# Side-chain swaps in a minibinder against syc1174_c

The target was the uncharacterized lipoprotein syc1174_c from Synechococcus sp.

Target sequence: CAVGGYAGDALPLARAIASVSDRLITHPNVMNGASLYWPLPNVAYVEGYALDRFAAGDWQLQPVHCNRIGLLLDAAIEPELRIRHQQVAEAAQATLGLSVTAAVITDAPLGVTLRQADSGSTWGTIDRPDSLLRAADQLLKAGCEAIAVIARFPDDPGAIALQDYRQGQGVDPLAGAEAVISHLIVREFQVPCAHAPALQPLPLDASISPRSAAEELGHTFLPCVLAGLSRAPRYRSATESIAESIRPESVDVVIAPETAIGGPGILHWAARGIPILAVAENRSTLDLRPVDLGVPVQHLQTHLEAVGWLAAYKAGLDPAALSPGDRRLSYLNHSVQQATSG

Starting binder sequence: SPEKVKELKEKIEEALKKAEELAKEWHYEELKKLAEEIAKLLAEALALELGVKVEVWVFVDGNMILILIDVTVDGKRQVNFIVQEADDPEKLAEEILKFIAELLKELKEELE

Predicted starting complex, target first:
């Protein structure tokens, strides 16, 4: 069982890692387009709040065969766009065999606003979080086990940042706001949740990054969300006795960008003494490198090295044996240990 | 209360000073605690300035820090949020201050 967190556009990496893992637990944004184009049956789609609770040891993950998914539709969505999302959900049910058992339109427009501050951070507002939570509660009372939220986002939520992202640069400016919405629901109800924003179709762009274009091929952002939620494990309290649950103690390896190693989730894993692979290749516009946190991480230059590391580990090898050079014994007695220098 | 606002401003200044020290050492767990402290102090100042109920939540999601300021105005609840990639504690503190100042200005205009 491996836990990985990657910036979006990581479908080929997720496939490679999944091929050498028994199970991969990862953030929904890593799995965006992957679920549509290449099914990954051993990958678990876990929302970021829940992933943090799992790493902390507060929650365990209960594997499922299929979730009954509820659609939570923002009242602000225009009728034509709402029909589009309804059609997409019905198509996904028909062609992927998913279970989308109920839909609710919120009792008030959610009023999502977004803007990018001069510093590059995203600022935003949700005017009616109570309406969001009431709609989620209705879906759960109707028997839904996972919630797909479709909130009406501004069509131009920070034009420069979104344009940069479409050109393959920077970070998806929508991702933070999507996380706020899913965090509110997962914190309140402890159920799998993901968000697919409702936007008008983006204009044609001859220079769009192929990775960004992949997110636009579905005409909406909803299909990959539904595919991911369909098998998302249920979030259960760590104190519950659940047969065949996934517990933090069963995680063998964590893979993360070097820039994310200082996060509280990673520190929880380090405290458990499992290998943490810090990959330099996955650098982003954010250069967070915790210097000397005392965290024993394995620094890797490329994701290919991470795949090889996992393959060796799964084969029962010490992956260090694949590195060039001789490994020398370290004697614990005082006189010999002092002869070796750091 | 002018005395409570003064006390909060002093606490905010102390927190910003601490942020400068942490920026040199880059202690992520302490950065999260400081962001929570700053957000709570600013949210309390916002509550006193406008006479509204405020709650603050801080989450870490990968390399992002999510700060949610849950405001109730005249019985209507609203979530205001800032998403910042964590890279500098002092910058984070300054950004939260700017966010709260803008939020205060916008809410005052709506109330007028």
């Amino acid at each position: 069982c491996a836990v990985g967190g990657y910036a979006g556009d990581a479908l080929p990496l997720a496939r490679a890692i999944a091929s050498v893992s028994d199970r991969l637990i990862t953030h929904p944004n890593v799995m965006n387009g992957a679920s549509l184009y290449w099914p990954l049956p051993n990958v678990a789609y876990v929302e970021g709040y829940a992933l943090d609770r799992f790493a902390a040891g507060d929650w365990q993950l209960q594997p499922v065969h299929c979730n009954r998914i509820g659609l939570l539709l923002d009242a602000a969505i225009e009728p034509e766009l709402r029909i589009r999302h309804q059609q997409v959900a019905e198509a996904a049910q028909a062609t992927l065999g998913l279970s989308v058992t109920a839909a609710v339109i919120t009792d008030a427009p959610l009023g999502v606003t977004l803007r990018q501050a001069d510093s590059g951070s995203t600022w935003g507002t949700i005017d009616r979080p109570d309406s969001l939570l009431r709609a989620a509660d209705q879906l759960l009372k109707a028997g839904c086990e996972a919630i797909a939220v479709i909130a009406r986002f501004p069509d131009d939520p920070g034009a420069i940042a979104l344009q940069d992202y479409r050109q393959g640069q920077g970070v998806d400016p929508l991702a933070g706001a999507e996380a706020v919405i899913s965090h509110l629901i997962v914190r309140e109800f402890q159920v799998p949740c993901a968000h697919a924003p409702a936007l008008q179709p983006l204009p044609l762009d001859a220079s769009i990054s192929p990775r960004s274009a992949a997110e636009e091929l579905g005409h909406t952002f909803l299909p990959c969300v539904l595919a991911g939620l369909s098998r998302a494990p249920r979030y259960r309290s760590a104190t519950e006795s659940i047969a065949e649950s996934i517990r933090p103690e069963s995680v063998d390896v964590v893979i993360a960008p070097e820039t994310a190693i200082g996060g509280p989730g990673i520190l929880h894993w380090a405290a458990r003494g499992i290998p943490i692979l810090a990959v330099a290749e996955n650098r982003s516009t954010l250069d967070l490198r915790p210097v000397d946190l005392g965290v024993p991480v394995q620094h890797l230059q490329t994701h290919l090295e991470a795949v090889g590391w996992l393959a060796a580990y799964k084969a029962g090898l010490d992956p260090a044996a694949l590195s060039p050079g001789d490994r020398r014994l370290s004697y614990l007695n005082h006189s010999v240990q002092q002869a070796t220098s750091g | 209360s002018p005395e409570k606002v003064k006390e909060l401003k002093e606490k905010i200044e102390e927190a910003l000073k601490k942020a400068e020290e942490l920026a040199k050492e880059w202690h992520y767990e302490e950065l999260k605690k400081l962001a929570e402290e700053i957000a709570k102090l600013l949210a309390e100042a916002l509550a006193l300035e406008l006479g509204v109920k405020v709650e603050v939540w801080v989450f870490v999601d990968g390399n992002m820090i999510l700060i949610l300021i849950d405001v109730t105005v005249d019985g209507k609840r609203q979530v205001n949020f800032i998403v910042q990639e964590a890279d500098d504690p002092e910058k984070l503190a300054e950004e939260i201050l700017k966010f709260i100042a803008e939020l205060l200005k916008e809410l005052k205009e709506e109330l007028e």

Every structure and every verdict on binding here came from computational prediction, not measurement.

## Strand 3 and helix 3

Q78K, in binder strand 3, performed on a par with the starting design in silico and was not kept. Gln78 had hydrogen-bonded to target Asp127, and lysine formed a salt bridge there instead. Pairing these charges brought no evident benefit.

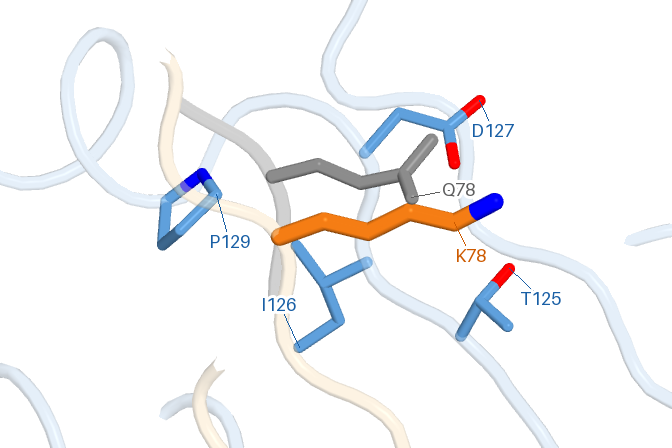
Q78K near target Thr125 and Asp127, with the old side chain gray, the new one orange and target residues blue. Dashes in these pictures mark polar contacts in a single prediction; a bond that most other predictions lack is treated as absent in the text.

F99I, in helix 3, also tied with the baseline and was set aside. Phe99 had rested against target Trp123, whereas the smaller isoleucine found no lasting partner. The binder shifted, and new contacts with target Pro264 and Val291 may have offset the loss.

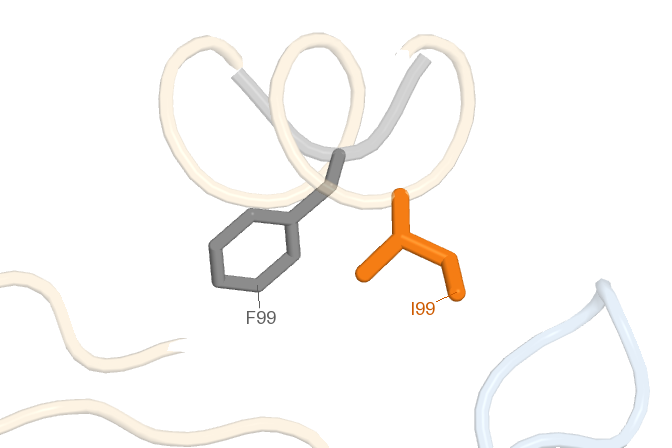
F99I, with the old binder laid onto the new pose and no target residue near enough to draw.

Q78R outperformed the starting design in silico and became the baseline. Arginine lay against target Asp127 without glutamine's hydrogen bond or its contact with target Thr125. A basic side chain suits an acidic neighbor, but lysine had not helped, so the local contacts left the gain unexplained.

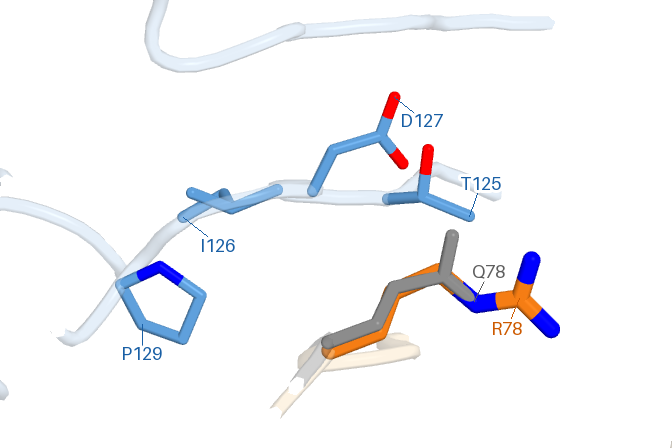
Q78R near target Thr125, Asp127 and Pro129.

## Helix 2 and strand 1

The helix 2 variant Y28F underperformed in silico and was dropped. Tyr28 had touched target Gly262 and Val291. Without the hydroxyl, the ring only grazed target Thr259 and Pro290, and the binder sat differently.

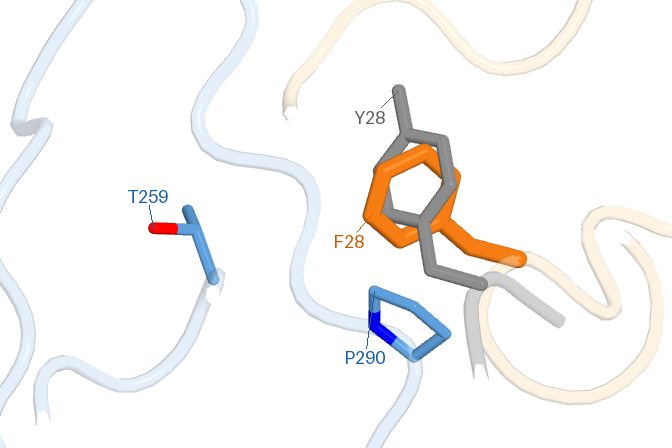
Y28F near target Thr259 and Pro290, with the old binder laid onto the new pose.

Y28M came out level with the baseline, so tyrosine stayed. The flexible methionine gave up target Gly262 and Val291 and settled nowhere else, suggesting that tyrosine's contacts had contributed little or were compensated elsewhere.

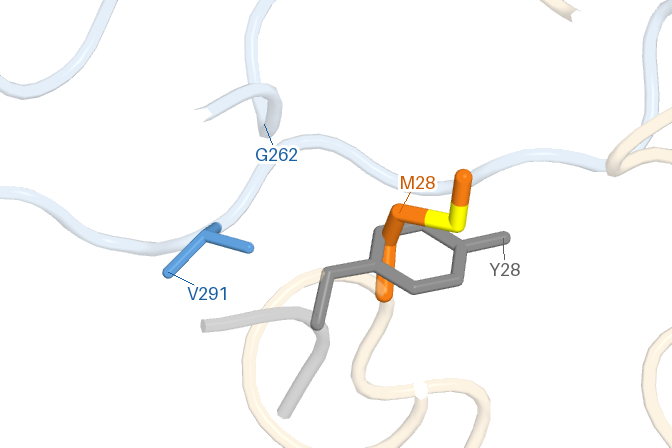
Y28M near target Gly262 and Val291.

F59N, in strand 1, made no appreciable difference and was not retained. Phe59 had met target Tyr49, His183 and Arg187. Asparagine lost Arg187 but added a hydrogen bond to His183, perhaps making up for its smaller surface.

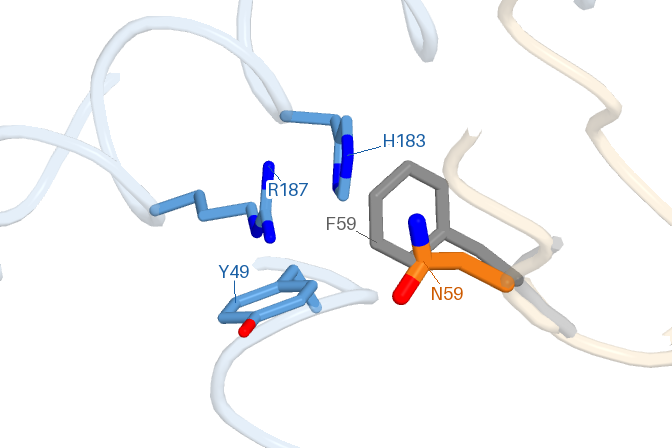
F59N near target Tyr49, His183 and Arg187.

With Y28L, the binder outperformed the baseline in silico, and the swap was carried forward. Leucine kept tyrosine's contact with target Gly262 and exchanged Val291 for Gly263. Glycines leave their backbone exposed, and a compact, branched side chain may have fitted that surface better than a ring or methionine did.

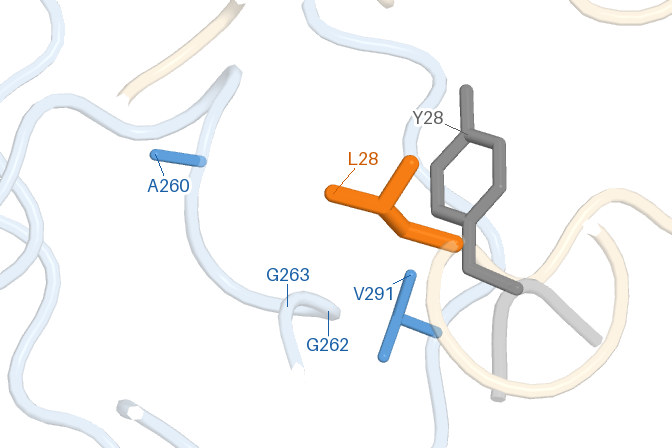
Y28L near target Ala260, Gly262, Gly263 and Val291.

## The sheet and its flanking loops and helices

H27W and E102R together matched the baseline, and neither was adopted. The binder's loop residue His27 had touched target Val291, while the larger tryptophan reached Gly262, Leu267 and Leu293. In helix 3, Arg102 replaced a salt bridge to target Arg115 with adjacent positive charges. Extra packing and repulsion may have canceled out.

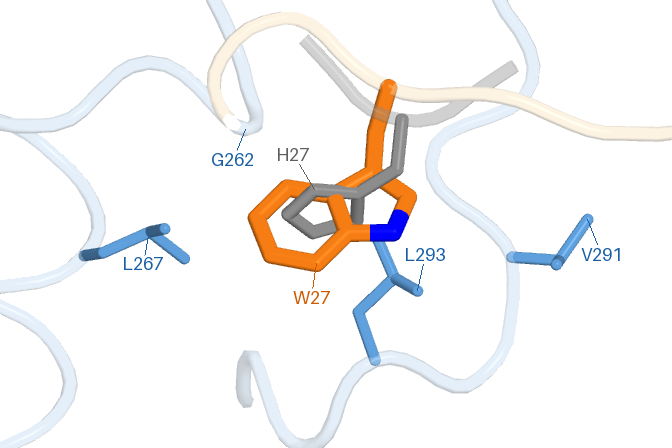
H27W near target Gly262, Leu267, Val291 and Leu293.

The strand 3 pair F81Y and Q84S outperformed the baseline in silico, and both were kept. Like phenylalanine, Tyr81 lay against target Thr125, Ala177 and Val180 and paired its backbone with Gly124, but it also hydrogen-bonded to the backbone of target Thr113. Ser84 hydrogen-bonded to target Ser121, which glutamine had merely touched. Either new bond could have helped, as neither swap was tested alone.

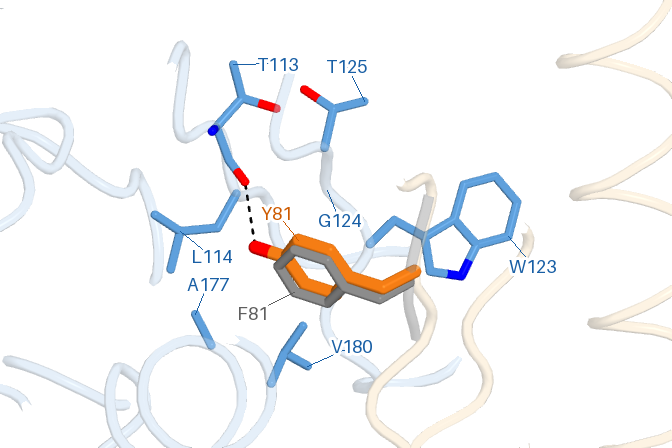
F81Y near target Thr113, Gly124, Ala177 and Val180.

Combining F59H and D61Q in strand 1 gave a variant that underperformed in silico and was discarded. His59 stayed against target Tyr49 and His183 but traded Arg187 for Asp52. Gln61 preserved aspartate's hydrogen bond to target His27 while losing contact with His183. A looser fit along the target helix bearing His183 and Arg187 was one possible cause, though losing Arg187 had been tolerated in F59N.

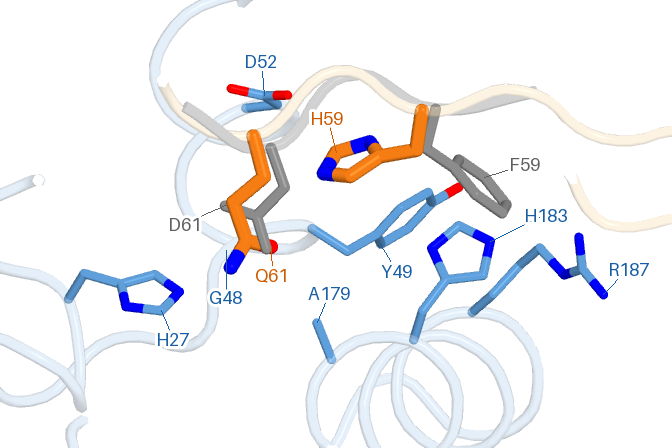
F59H and D61Q near target His27, Tyr49, Asp52, His183 and Arg187.

V79H, in strand 3, neither outperformed nor underperformed the baseline, and valine remained. Histidine retained the backbone hydrogen bond to target Ile126 and the contact with Pro129, and additionally reached Leu184. The backbone pairing may have mattered more here than side-chain size.

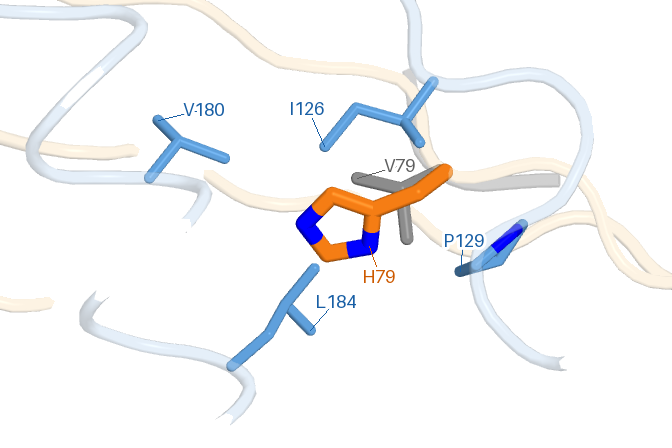
V79H near target Ile126, Pro129 and Leu184.

A variant carrying W26G, M64R and L66F underperformed in silico and went no further. Binder loop position 26 had no persistent target contact before or after, although glycine could have loosened the loop. In strand 2, Arg64 touched target Val171 where methionine had touched Gly176. The bulkier Phe66 kept target Ala179 and gained Gly176 and Val180, but lost His183. The decline could not be assigned to any one swap.

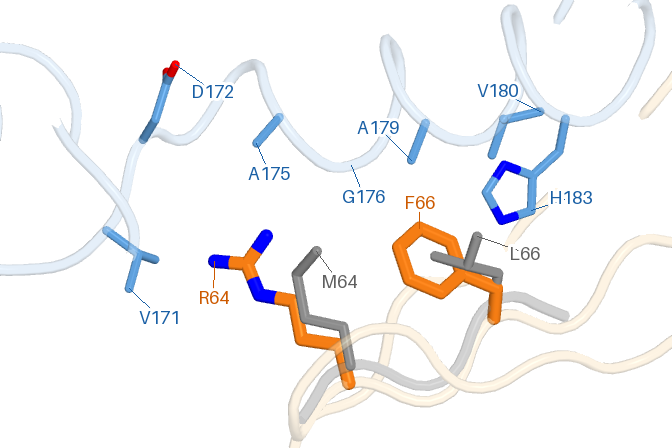
L66F and M64R near target Val171, Gly176, Ala179, Val180 and His183.

H27T with R78L left the predicted performance about unchanged, and the baseline stood. In the binder loop, threonine settled against target Gly262 and Val291, which histidine had only brushed. On strand 3, leucine took over arginine's contact with target Asp127. Positive charge at position 78 therefore appeared dispensable, unless threonine masked its loss.

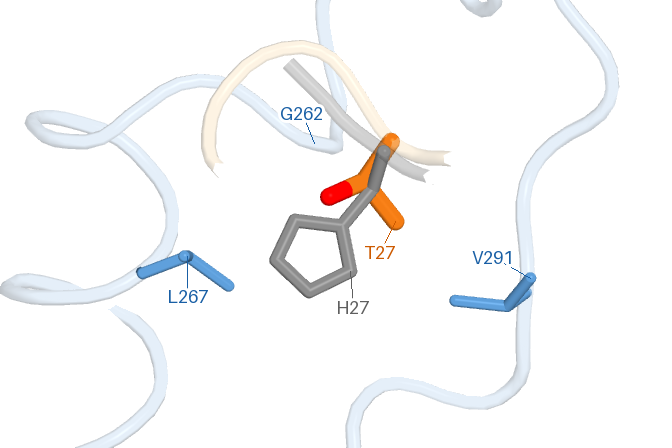
H27T near target Gly262, Leu267 and Val291.

The combination of L66Q, I82R and V83N underperformed by a wide margin in silico and was rejected. Gln66, in strand 2, touched target Val180 in place of Ala179 and His183. On strand 3, Arg82 remained against target Trp123, while Asn83 kept its contact with Gly176 and backbone pairing with Thr122, adding a further hydrogen bond to the latter. Each swap put a polar group where a hydrophobic one had been, so the cost of shedding water plausibly outweighed the new bond. Their individual shares were unknown.

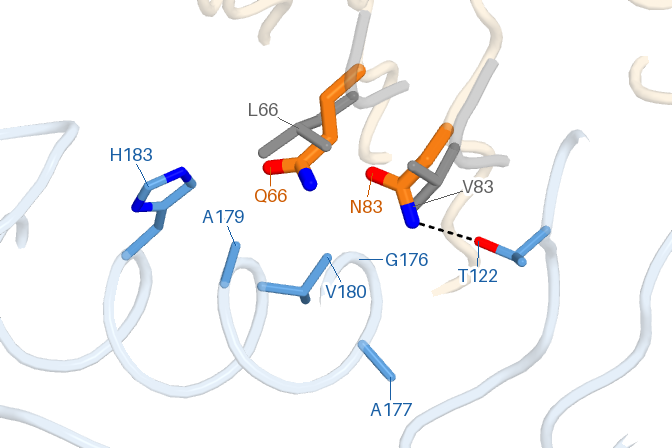
V83N and L66Q near target Thr122, Gly176, Ala179, Val180 and His183.

## The interface as a whole

The best design carried Y28L, Q78R, F81Y and Q84S. It far outperformed the starting design in silico, and its interface was predicted with confidence.

Final binder sequence: SPEKVKELKEKIEEALKKAEELAKEWHLEELKKLAEEIAKLLAEALALELGVKVEVWVFVDGNMILILIDVTVDGKRRVNYIVSEADDPEKLAEEILKFIAELLKELKEELE

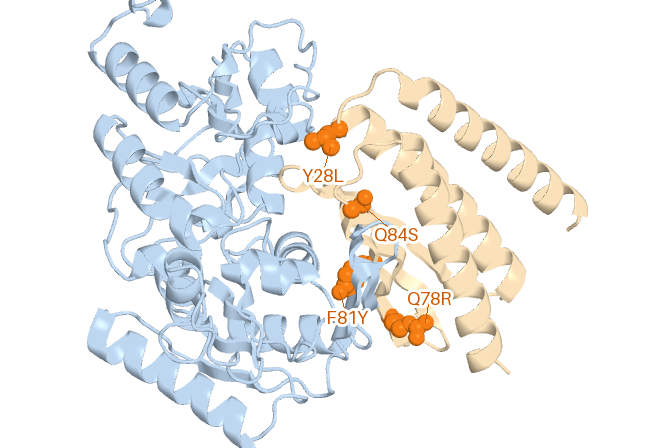
The final complex, with the target pale blue, the binder pale orange and side chains that differ from the start as orange spheres.

The predictions favored a binder whose strand 3 paired, through the backbones of positions 79, 81 and 83, with target Ile126, Gly124 and Thr122. Around this pairing, the best design placed hydrophobic Met64, Leu66, Leu68 and Val83 against the target helix spanning Gly176 to Leu184, and Ile82 and Phe99 against target Trp123. Binder Glu95 and Glu102 supplied polar partners for target Ser119, Ser121 and Arg115.

The preferred side chains were leucine at binder position 28, against the target's glycine loop, arginine over glutamine or lysine at 78, and the hydroxyl-bearing pair Tyr81 and Ser84. Positions 59, 79 and 99 each tolerated a quite different residue. The predictions disfavored phenylalanine at 28, F59H with D61Q, W26G with M64R and L66F, and above all the joint replacement of hydrophobic positions 66, 82 and 83 by polar or charged side chains.